Interviewer: An arginine on a strand, its long side chain tipped with positive charge, stands out on our target, a cysteine dioxygenase family protein from Actinocorallia. The binder is a nanobody, and both chains are numbered sequentially.

Target: MTVTATDTGTRALSARARSLAEDSAEWLHRVRLDPQGRWYERLHADADHEVWIISWLPGQSTGFHDHGGSAGAFAVVLGELQEALPEGPDVRTLEGGQVRGFGGHHVHDVRNVSGAPAVSVHVYAPPLSRMNRYDLDESGELVTLRSESAEDW

Starting nanobody: QVQLVESGGGPVEAGGSLRLSCAASGRTGFIDAMAWFRQAPGKEREFLSVLDLNDDSTSIADSVKGRFTMSRDPAKITVYLQMNGLKPEDTAVYYCAAEDDYNSDDYDREEDYDDWGQGTQVTVSS

The two are predicted to dock like this:
Amino acid sequence: MTVTATDTGTRALSARARSLAEDSAEWLHRVRLDPQGRWYERLHADADHEVWIISWLPGQSTGFHDHGGSAGAFAVVLGELQEALPEGPDVRTLEGGQVRGFGGHHVHDVRNVSGAPAVSVHVYAPPLSRMNRYDLDESGELVTLRSESAEDW
Amino acid sequence: QVQLVESGGGPVEAGGSLRLSCAASGRTGFIDAMAWFRQAPGKEREFLSVLDLNDDSTSIADSVKGRFTMSRDPAKITVYLQMNGLKPEDTAVYYCAAEDDYNSDDYDREEDYDDWGQGTQVTVSS
């Protein structure tokens, strides 16, 4: 399977996520909230990319994870989300309308630290096939907690 | 809290070449893209080139295409601007900039860049 520069460049993925967020009226009615964990649903998948929508009640997070070699982007549609990187204590807050793109080796923890629900749309290229989840040891190094495959979602 | 430091500027004769460097330090983990701009006396800042740090793709302004090339050091957050065939009208202060939300629709707008270097002077004599 070959991924083209038009479909997989970080700038192109970010633009796609932004467009999906701008068109959220087409899919926002599908969004649910789940108090037991993040709610998510795949909107689209083809050979080159896939699209997920995710809701986040206050306090819900991903934990540190990678994307199994896929590049990606996400846009916040409602509320706000915070992104943390394993390398340092600094965090980045994304509000409605803002987009985050990243390459195939990116590791981050995304969480809703606000008091209100958030909704985001995520694009990945190629489609997600694996995801490793991590903790940080006492020296700040990533320790793999588990590996997941597309069958787990 | 990103610090950007440009170097490599100076005097050069027309037709000559220079290579500018920009090193980033501090909170560099959120940098998505780095760019070069320039500002000649009495003029607005002009976009020259941008490099996406996630996939190494570049865009370059039509005014310098074929003469200027942007690249990076893969081992660290340092970008370069190779300038060939320099002309007196290239005389300007050259600035490095960084942003944490690179967007293909707005890559040539200085307003979308969060951090800027102090600049390095390039003077091209005829």
């Amino acid at each position: 399977m070959t991924v083209t520069a038009t479909d997989t460049g970080t700038r192109a993925l970010s633009a796609r996520a932004r467009s999906l967020a701008e068109d959220s009226a087409e899919w926002l009615h599908r969004v649910r909230l789940d108090p037991q964990g993040r709610w998510y649903e795949r909107l689209h998948a083809d050979a080159d990319h896939e699209v997920w929508i995710i809701s986040w009640l206050p306090g819900q997070s991903t934990g540190f994870h990678d994307h199994g070699g896929s590049a990606g982007a996400f846009a916040v549609v409602l509320g706000e989300l915070q992104e943390a990187l394993p390398e340092g204590p600094d965090v980045r807050t994304l509000e409605g309308g803002q987009v985050r793109g990243f390459g195939g080796h990116h590791v981050h923890d995304v969480r809703n630290v606000s008091g209100a629900p958030a909704v985001s749309v995520h694009v990945y290229a190629p489609p997600l096939s694996r995801m490793n989840r991590y903790d940080l040891d006492e020296s700040g190094e990533l320790v793999t907690l588990r590996s997941e495959s597309a069958e787990d979602w | 809290q990103v610090q950007l430091v440009e170097s490599g500027g100076g005097p050069v004769e027309a037709g000559g070449s220079l290579r500018l460097s920009c090193a980033a330090s501090g909170r560099t983990g959120f940098i998505d893209a780095m760019a070069w701009f320039r500002q000649a006396p009495g003029k607005e800042r002009e976009f020259l080139s941008v490099l996406d740090l996630n996939d190494d793709s570049t865009s370059i302004a039509d005014s310098v295409k074929g003469r200027f090339t942007m690249s990076r050091d893969p081992a660290k957050i340092t970008v370069y601007l190779q300038m060939n065939g320099l002309k007196p009208e290239d005389t300007a202060v050259y600035y490095c900039a960084a942003e944490d939300d690179y967007n293909s629709d707005d890559y040539d707008r200085e307003e979308d860049y969060d951090d800027w270097g102090q600049g390095t002077q390039v003077t091209v004599s005829s």

Designer: Every structure and outcome here is computed from a modelled interface rather than measured.

Interviewer: The first step makes the binder mutations D55S in CDR2 and S104K in CDR3. Is this predicted to be the better binder?

Designer: No, it is predicted to be worse. Neither it nor the start docks convincingly, so there are no contacts to explain why.

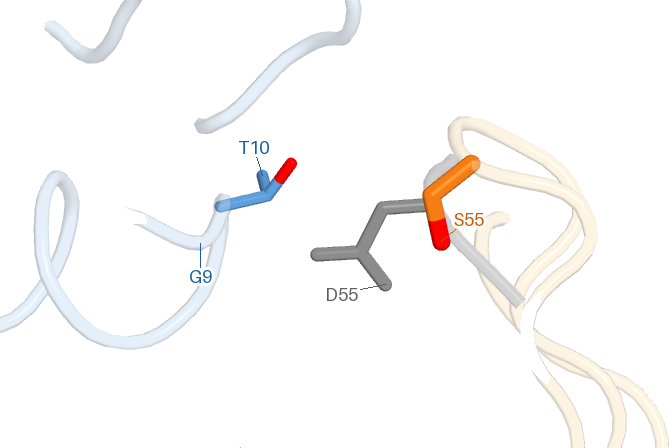
D55S near target Gly9 and Thr10, with the old side chain gray, the new one orange and target residues blue. These views use one predicted model apiece and draw its polar contacts as dashes; only those that persist from model to model count as bonds in the text.

Interviewer: Back on the starting design, suppose I say D55L with Y102W, in CDR3, would impair recognition. True?

Designer: True, as modelled. This variant also lacks a reliable placement, leaving the cause open.

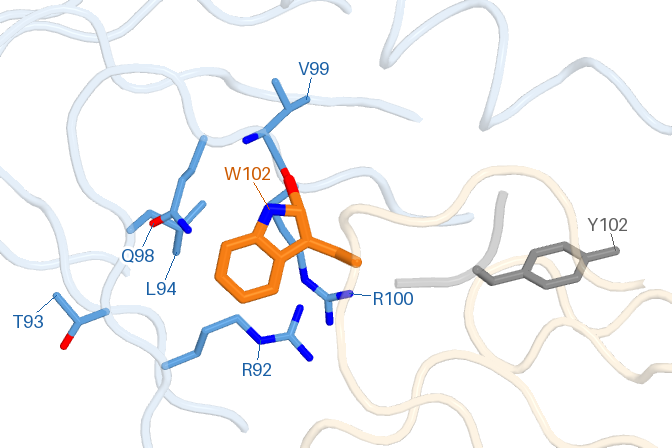
Y102W near target Arg92, Gln98 and Val99, with the old binder laid onto the new pose.

Interviewer: Does D100E, in CDR3, outperform the start?

Designer: Yes, by a large predicted margin, and it becomes the best design so far. The nanobody now has a defined pose, with the backbone of its Glu100 hydrogen-bonding to target Arg92. Glutamate keeps the charge and reaches one carbon further, which may suit this arginine-rich surface, though a backbone bond hardly explains so much.

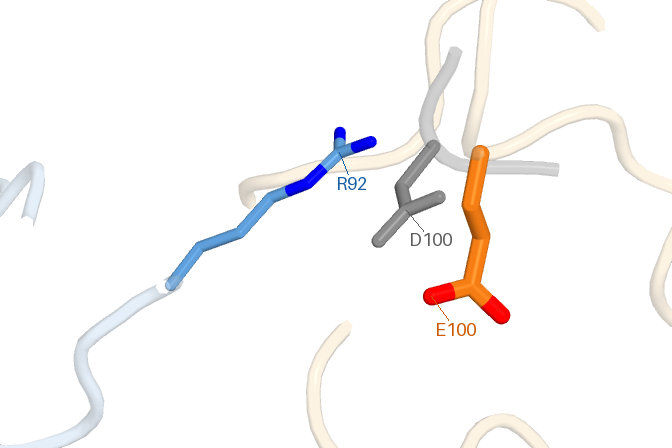
D100E beside target Arg92.

Interviewer: In that pose, Phe30 of CDR1 lies against target Glu83, Leu85, Asp90, Val91 and Arg92. Binder Tyr102 meets the target's Val99 and its helix at Arg11, Ser14, Ala15 and Arg18, while binder Asp106 touches target Thr2. How do F30W, Y102H and D106N affect complex formation?

Designer: It is predicted to be disfavoured. Trp30 loses target Asp90, Asn106 only grazes the target's N-terminus, and His102 stops packing along the helix, though its backbone bonds to Arg18 there. Lost packing may be the cost, but I can't single out one mutation.

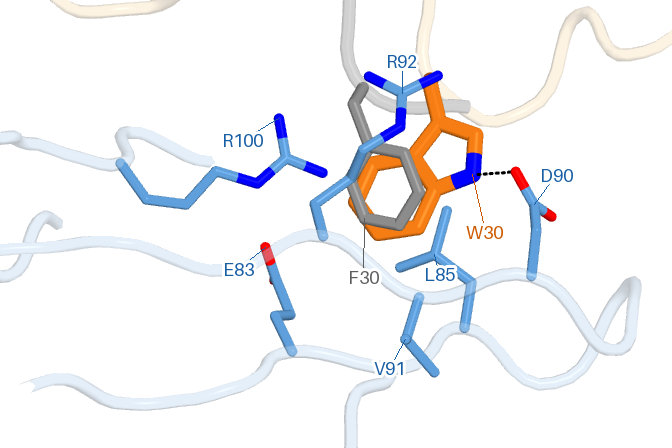
F30W among target Glu83, Leu85, Asp90, Val91 and Arg92.

Interviewer: F30L and Y102V replace those same rings, and D105Y changes a residue whose backbone pairs with that of target Ala5. A help, a hindrance or neither?

Designer: A large predicted hindrance. No dependable pose remains, perhaps because leucine and valine cover less surface than the rings.

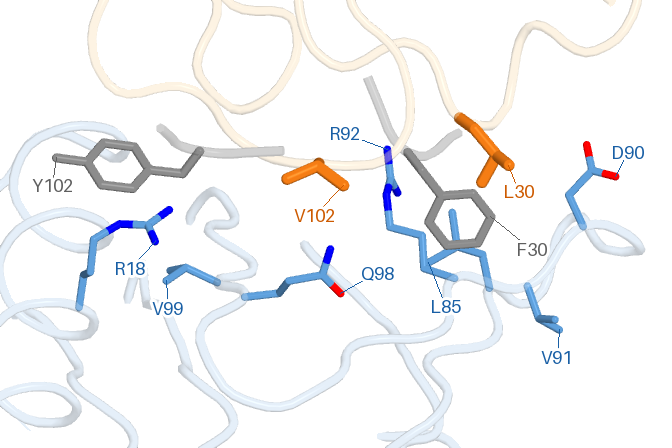
F30L and Y102V near target Arg18, Leu85, Arg92 and Val99.

Interviewer: Binder Ser104 bonds through its backbone to target Arg11. What do E100D, Y102D and S104T do to the interaction?

Designer: They are expected to loosen it greatly, and the docking becomes uncertain. Undoing the helpful Glu100 could be enough, although the other mutations may contribute.

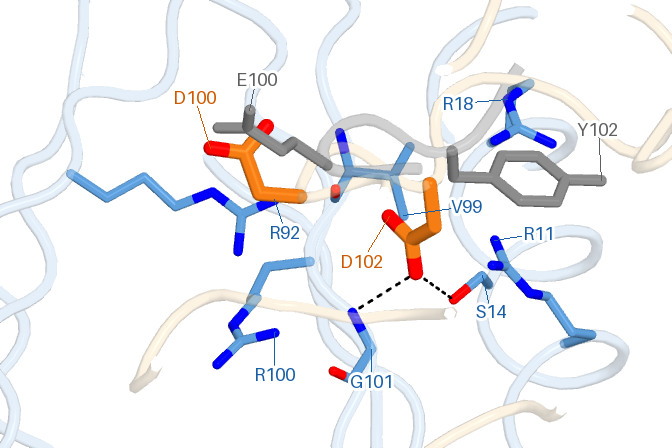
Y102D and E100D near target Arg11, Arg18 and Arg92.

Interviewer: Asp32 in CDR1 forms a salt bridge with target Arg100, while binder Asp101 bridges to target Arg92 and bonds to Gln98. Is D32Q with D101E predicted to bind better?

Designer: Yes, far better, and both carry forward. Gln32 rests against target Gly101 and bonds to its backbone. Glu101 keeps the bond to target Gln98 and adds packing there. Binder Glu100 takes over the Arg92 bridge, and Phe30 gains contact with target Arg100. The pair may let neighbouring residues settle more favourably, outweighing the original salt bridges.

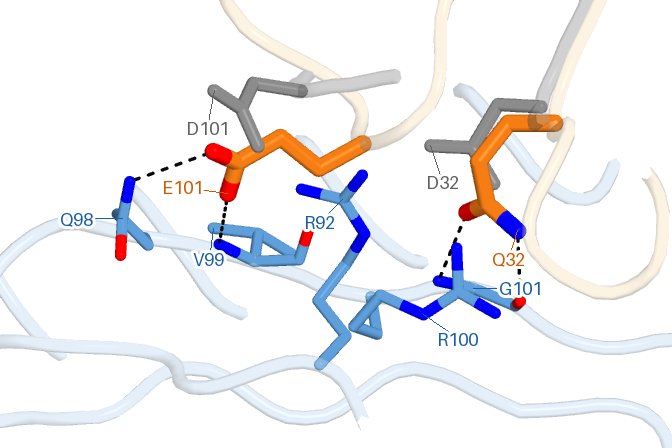
D101E and D32Q beside target Arg92, Gln98, Arg100 and Gly101.

Interviewer: Binder Arg27 leans on target Asp90, Asn103 brushes target Arg18, and Asp105 touches target Ala15 and bridges to Arg18. R27K, N103K and D105L would impair recognition: true?

Designer: Not true; recognition is predicted to improve, and all three are kept. Lys27 stays against target Asp90 and adds a bond to the Val91 backbone, while Lys103 remains peripheral. Leu105 covers target Ala12 and Ala15, and binder Glu101 picks up the bridge to Arg18. Leucine plausibly suits that small nonpolar patch, though its share of the gain is unknown.

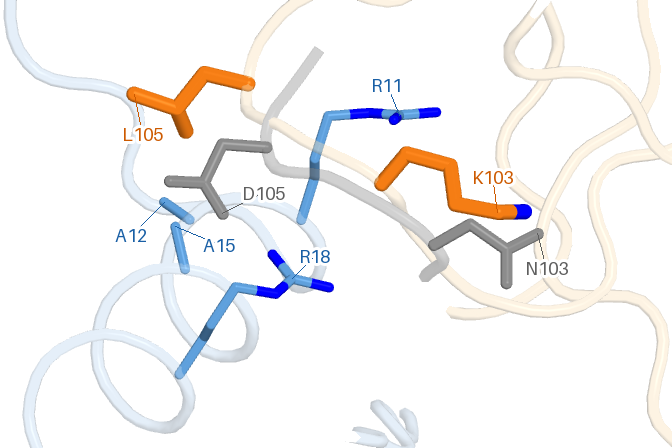
D105L and N103K by target Arg11, Ala12, Ala15 and Arg18.

Interviewer: Binder Tyr102 now sits against target Thr10, Arg11 and Ser14, its backbone bonded to Arg18. Does Y102K outperform the best design so far?

Designer: No, it is predicted to underperform badly. Lys102 retains only target Ser14, and binder Glu101 loses its links to target Arg18 and Val99. This lone mutation shows that the position matters. Lysine probably fails by lacking the broad ring and bringing positive charge near arginines.

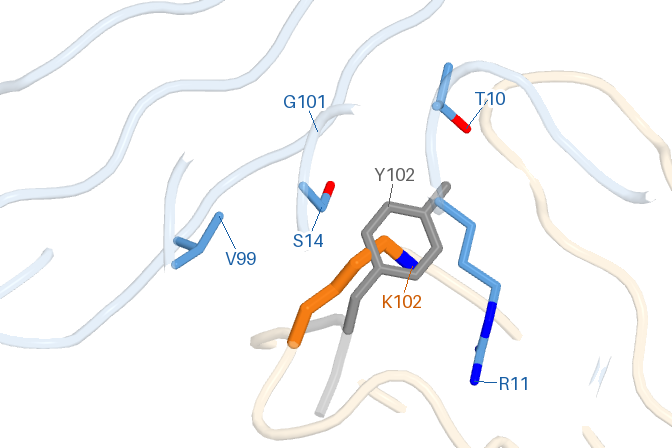
Y102K near target Thr10, Arg11 and Ser14.

Interviewer: What is your forecast for complex formation with Y102D plus E100V, which replaces the acid paired with target Arg92?

Designer: It is predicted to be disfavoured. Asp102 bridges to target Arg11 and Arg18 and bonds to Ser14, while Val100 contacts target Arg92 without a charge to offer. The new salt bridges apparently don't repay the loss of the ring and the glutamate together.

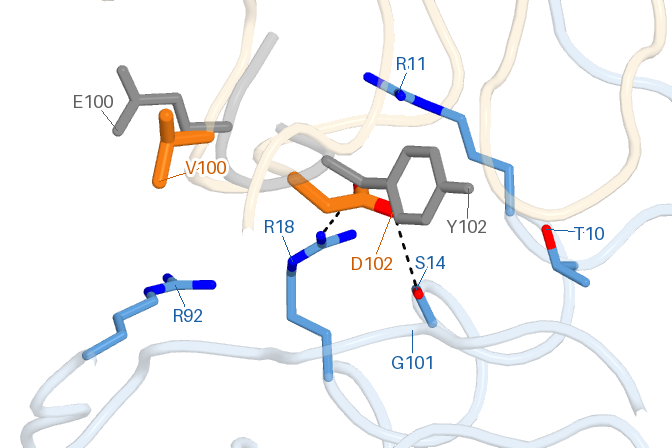
Y102D and E100V near target Arg11, Ser14, Arg18 and Arg92.

Interviewer: And your verdict on K27F with Y102M, changing the residues at target Asp90 and Val91 and along the helix?

Designer: A large hindrance, as modelled. Met102 still lies on the helix, but Phe27 finds no lasting partner, the pose shifts, and binder Phe30 leaves target Glu83, Leu85 and Asp90. Lys27 may help hold CDR1 in place, though either mutation could drive the shift.

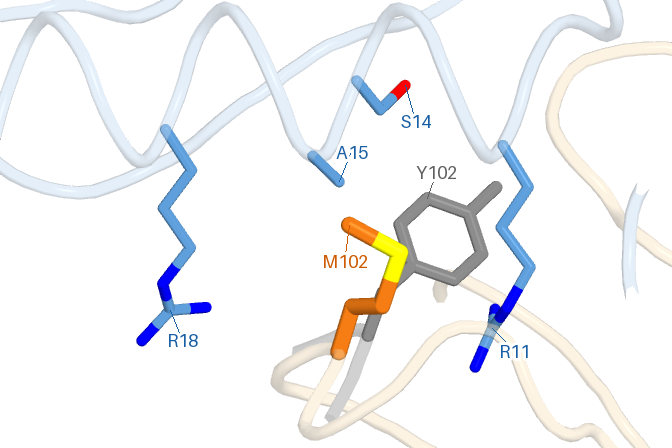
Y102M by target Arg11, Ser14, Ala15 and Arg18, with the old binder laid onto the new pose.

Interviewer: Binder Asp106 only skims target Arg11. What does D106N alone do to the interaction?

Designer: Nothing notable; it is predicted to hold. Asn106 bonds through its backbone to target Arg11, while binder Phe30 loses its packing against target Arg100. The charge at 106 seems dispensable, but the mutation isn't kept.

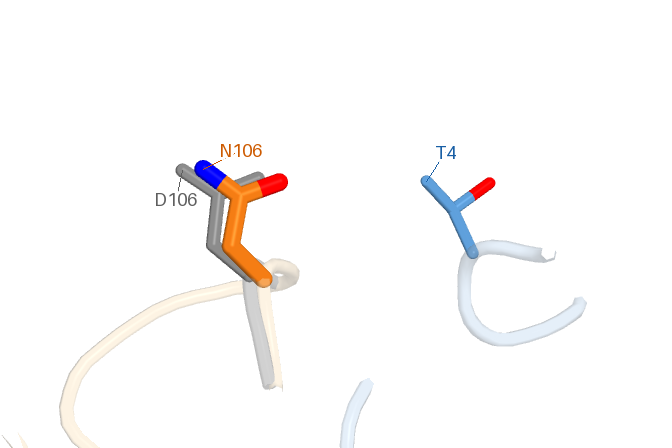
D106N near target Thr4.

Interviewer: Binder Glu99 bridges to target Arg11, the Ser104 backbone bonds to that arginine too, and Leu105 covers the helix alanines. Are E99S, S104E and L105F predicted to make a better binder?

Designer: No, a far worse one. Ser99 has no stable contact, Glu104 approaches the like-charged target Glu22, and Phe105 leaves the alanines and merely grazes target Arg11. A lost bridge, repulsion and poorer fit could each contribute.

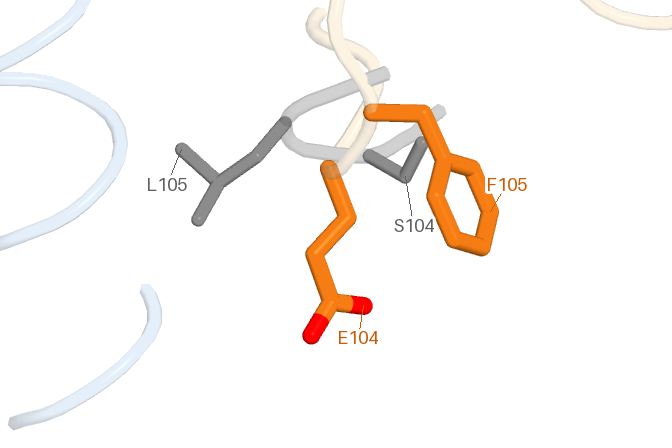
L105F and S104E, with the old binder laid onto the new pose and no target residue close enough to draw.

Interviewer: Returning to the lightly engaged binder Asp106, I claim D106Y would impair recognition. True?

Designer: Not true; predicted recognition stays steady, and Asp106 remains. Tyr106 makes the same backbone bond to target Arg11 as asparagine does, suggesting that the side chain matters little here.

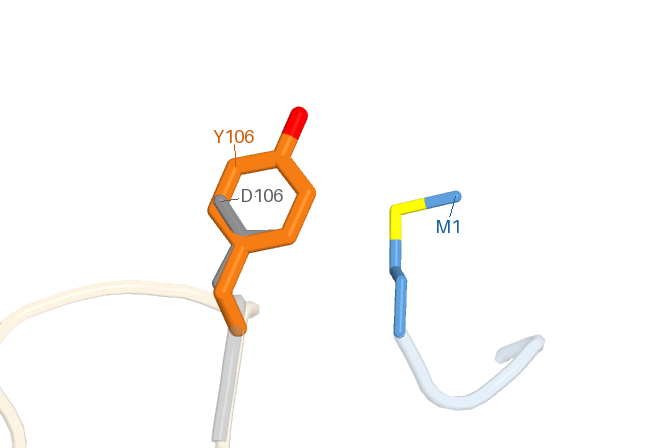
D106Y near target Met1.

Interviewer: Asn54 in CDR2 nestles against target Thr10 and Phe102 and bonds to the Gly101 backbone. Does N54S with E99W outperform the best design so far?

Designer: No, it falls far short in the prediction. Ser54 keeps the packing but bonds to target Thr10 instead of Gly101, and Trp99 scarcely reaches target Arg11. Both variants that remove binder Glu99 fare poorly, which points to its salt bridge, though neither isolates it.

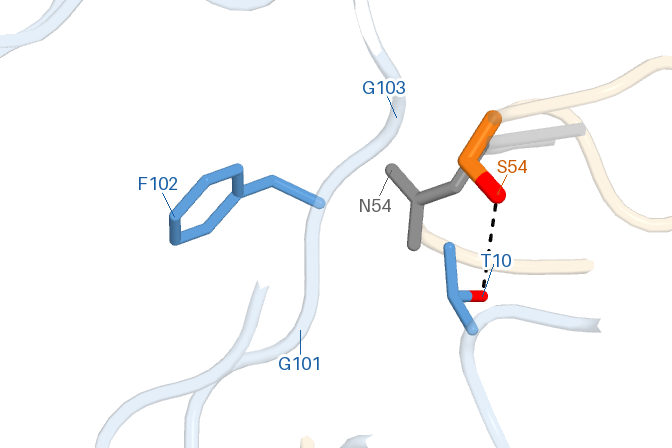
N54S among target Thr10, Gly101, Phe102 and Gly103.

Interviewer: Binder Gln32 and Asn54 both bond to target Gly101, and binder Glu101 engages target Arg18, Gln98 and Val99. How does complex formation fare with Q32N, N54Y and E101I?

Designer: It is predicted to be strongly disfavoured. The shorter Asn32 bonds to target Arg100 instead, Tyr54 spreads over target Thr10 and Gly101 to Gly103, and Ile101 lies against target Arg92 and Gln98. The added packing seems a poor substitute for the salt bridge and the bonds to the target's backbone.

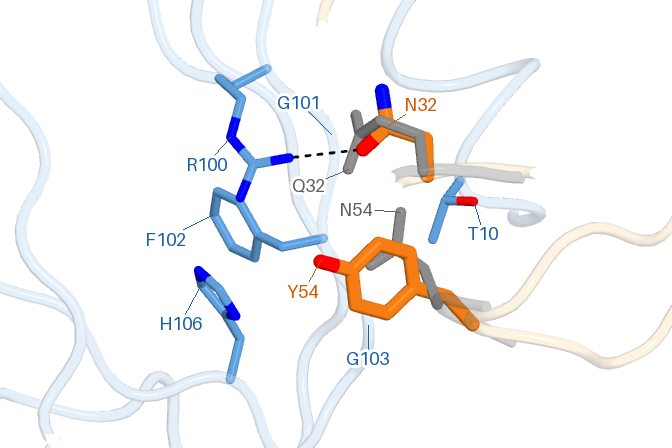
N54Y and Q32N near target Thr10, Arg100, Gly101 and Phe102.

Interviewer: Binder Phe30 spans the target patch from Glu83 and Leu85 across to Arg92 and Arg100, and Ser104 holds target Arg11 through its own backbone. Is F30D with S104T a help, a hindrance or neither?

Designer: A predicted hindrance. Thr104 preserves the backbone bond. Asp30 bridges to target Arg92 but gives up most of the ring's packing, and binder Glu100 loses its own bridge to that arginine. The new acid may simply compete for a partner already taken.

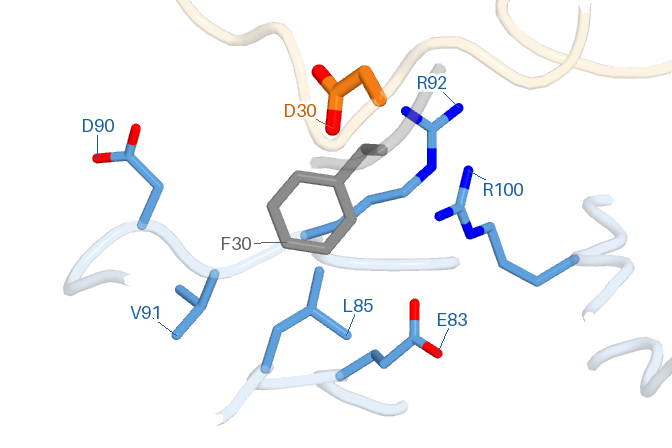
F30D among target Glu83, Leu85, Asp90, Arg92 and Arg100.

Interviewer: Binder Tyr107 has only glancing contact with target Arg11. What does Y107F do to the interaction?

Designer: It is expected to hold much as before, so Tyr107 stays. Phe107 just brushes target Ala5 and Arg11, and the hydroxyl appears to add little.

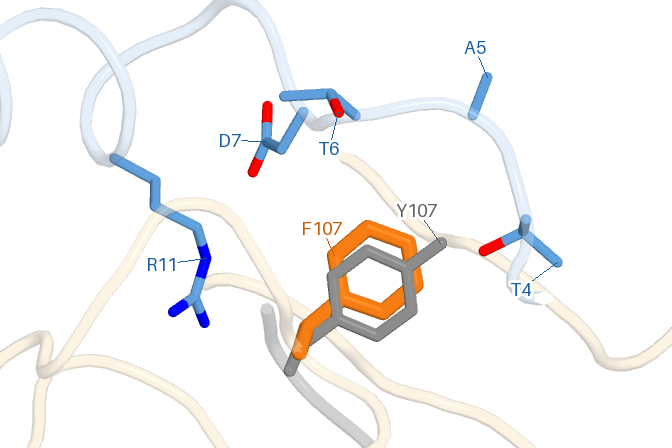
Y107F near target Thr4 to Asp7 and Arg11.

Interviewer: Which design comes out best overall?

Designer: The one carrying R27K, D32Q, D100E, D101E, N103K and D105L. It is predicted to bind far better than the start, with a confidently modelled interface.

Its sequence is: QVQLVESGGGPVEAGGSLRLSCAASGKTGFIQAMAWFRQAPGKEREFLSVLDLNDDSTSIADSVKGRFTMSRDPAKITVYLQMNGLKPEDTAVYYCAAEEEYKSLDYDREEDYDDWGQGTQVTVSS

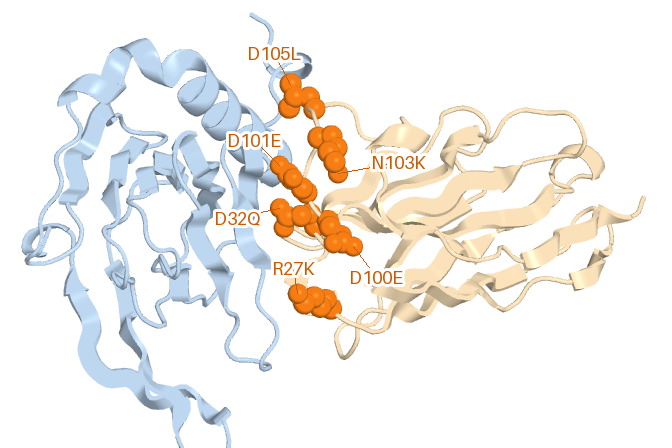
The whole final complex, with the target pale blue, the binder pale orange and side chains that differ from the start as orange spheres.

Interviewer: So what does this target want from a binder?

Designer: The predictions favour CDR3 glutamates matched to target arginines: Glu99 to Arg11, Glu100 to Arg92 and Glu101 to Arg18. The clearest evidence is at binder position 100, where glutamate alone does far better than aspartate.

They also favour well-fitted packing, with binder Phe30 on the patch around target Leu85 and Arg92, Tyr102 along the target's helix, and Leu105 over its alanines. Polar side chains reach the target's backbone, with binder Gln32 and Asn54 bonding to Gly101, Lys27 to Val91 and Asp55 to Thr10. Most of these preferences are inferred from mutations made in groups. Binder positions 106 and 107 tolerate the single mutations tried.

The predictions argue against lysine at binder position 102 and, less directly, against an acid at 104 near target Glu22, or nonpolar replacements for the glutamates. Nor do they reward every new salt bridge: variants that gain one by giving up the ring at 30 or 102 still come out worse.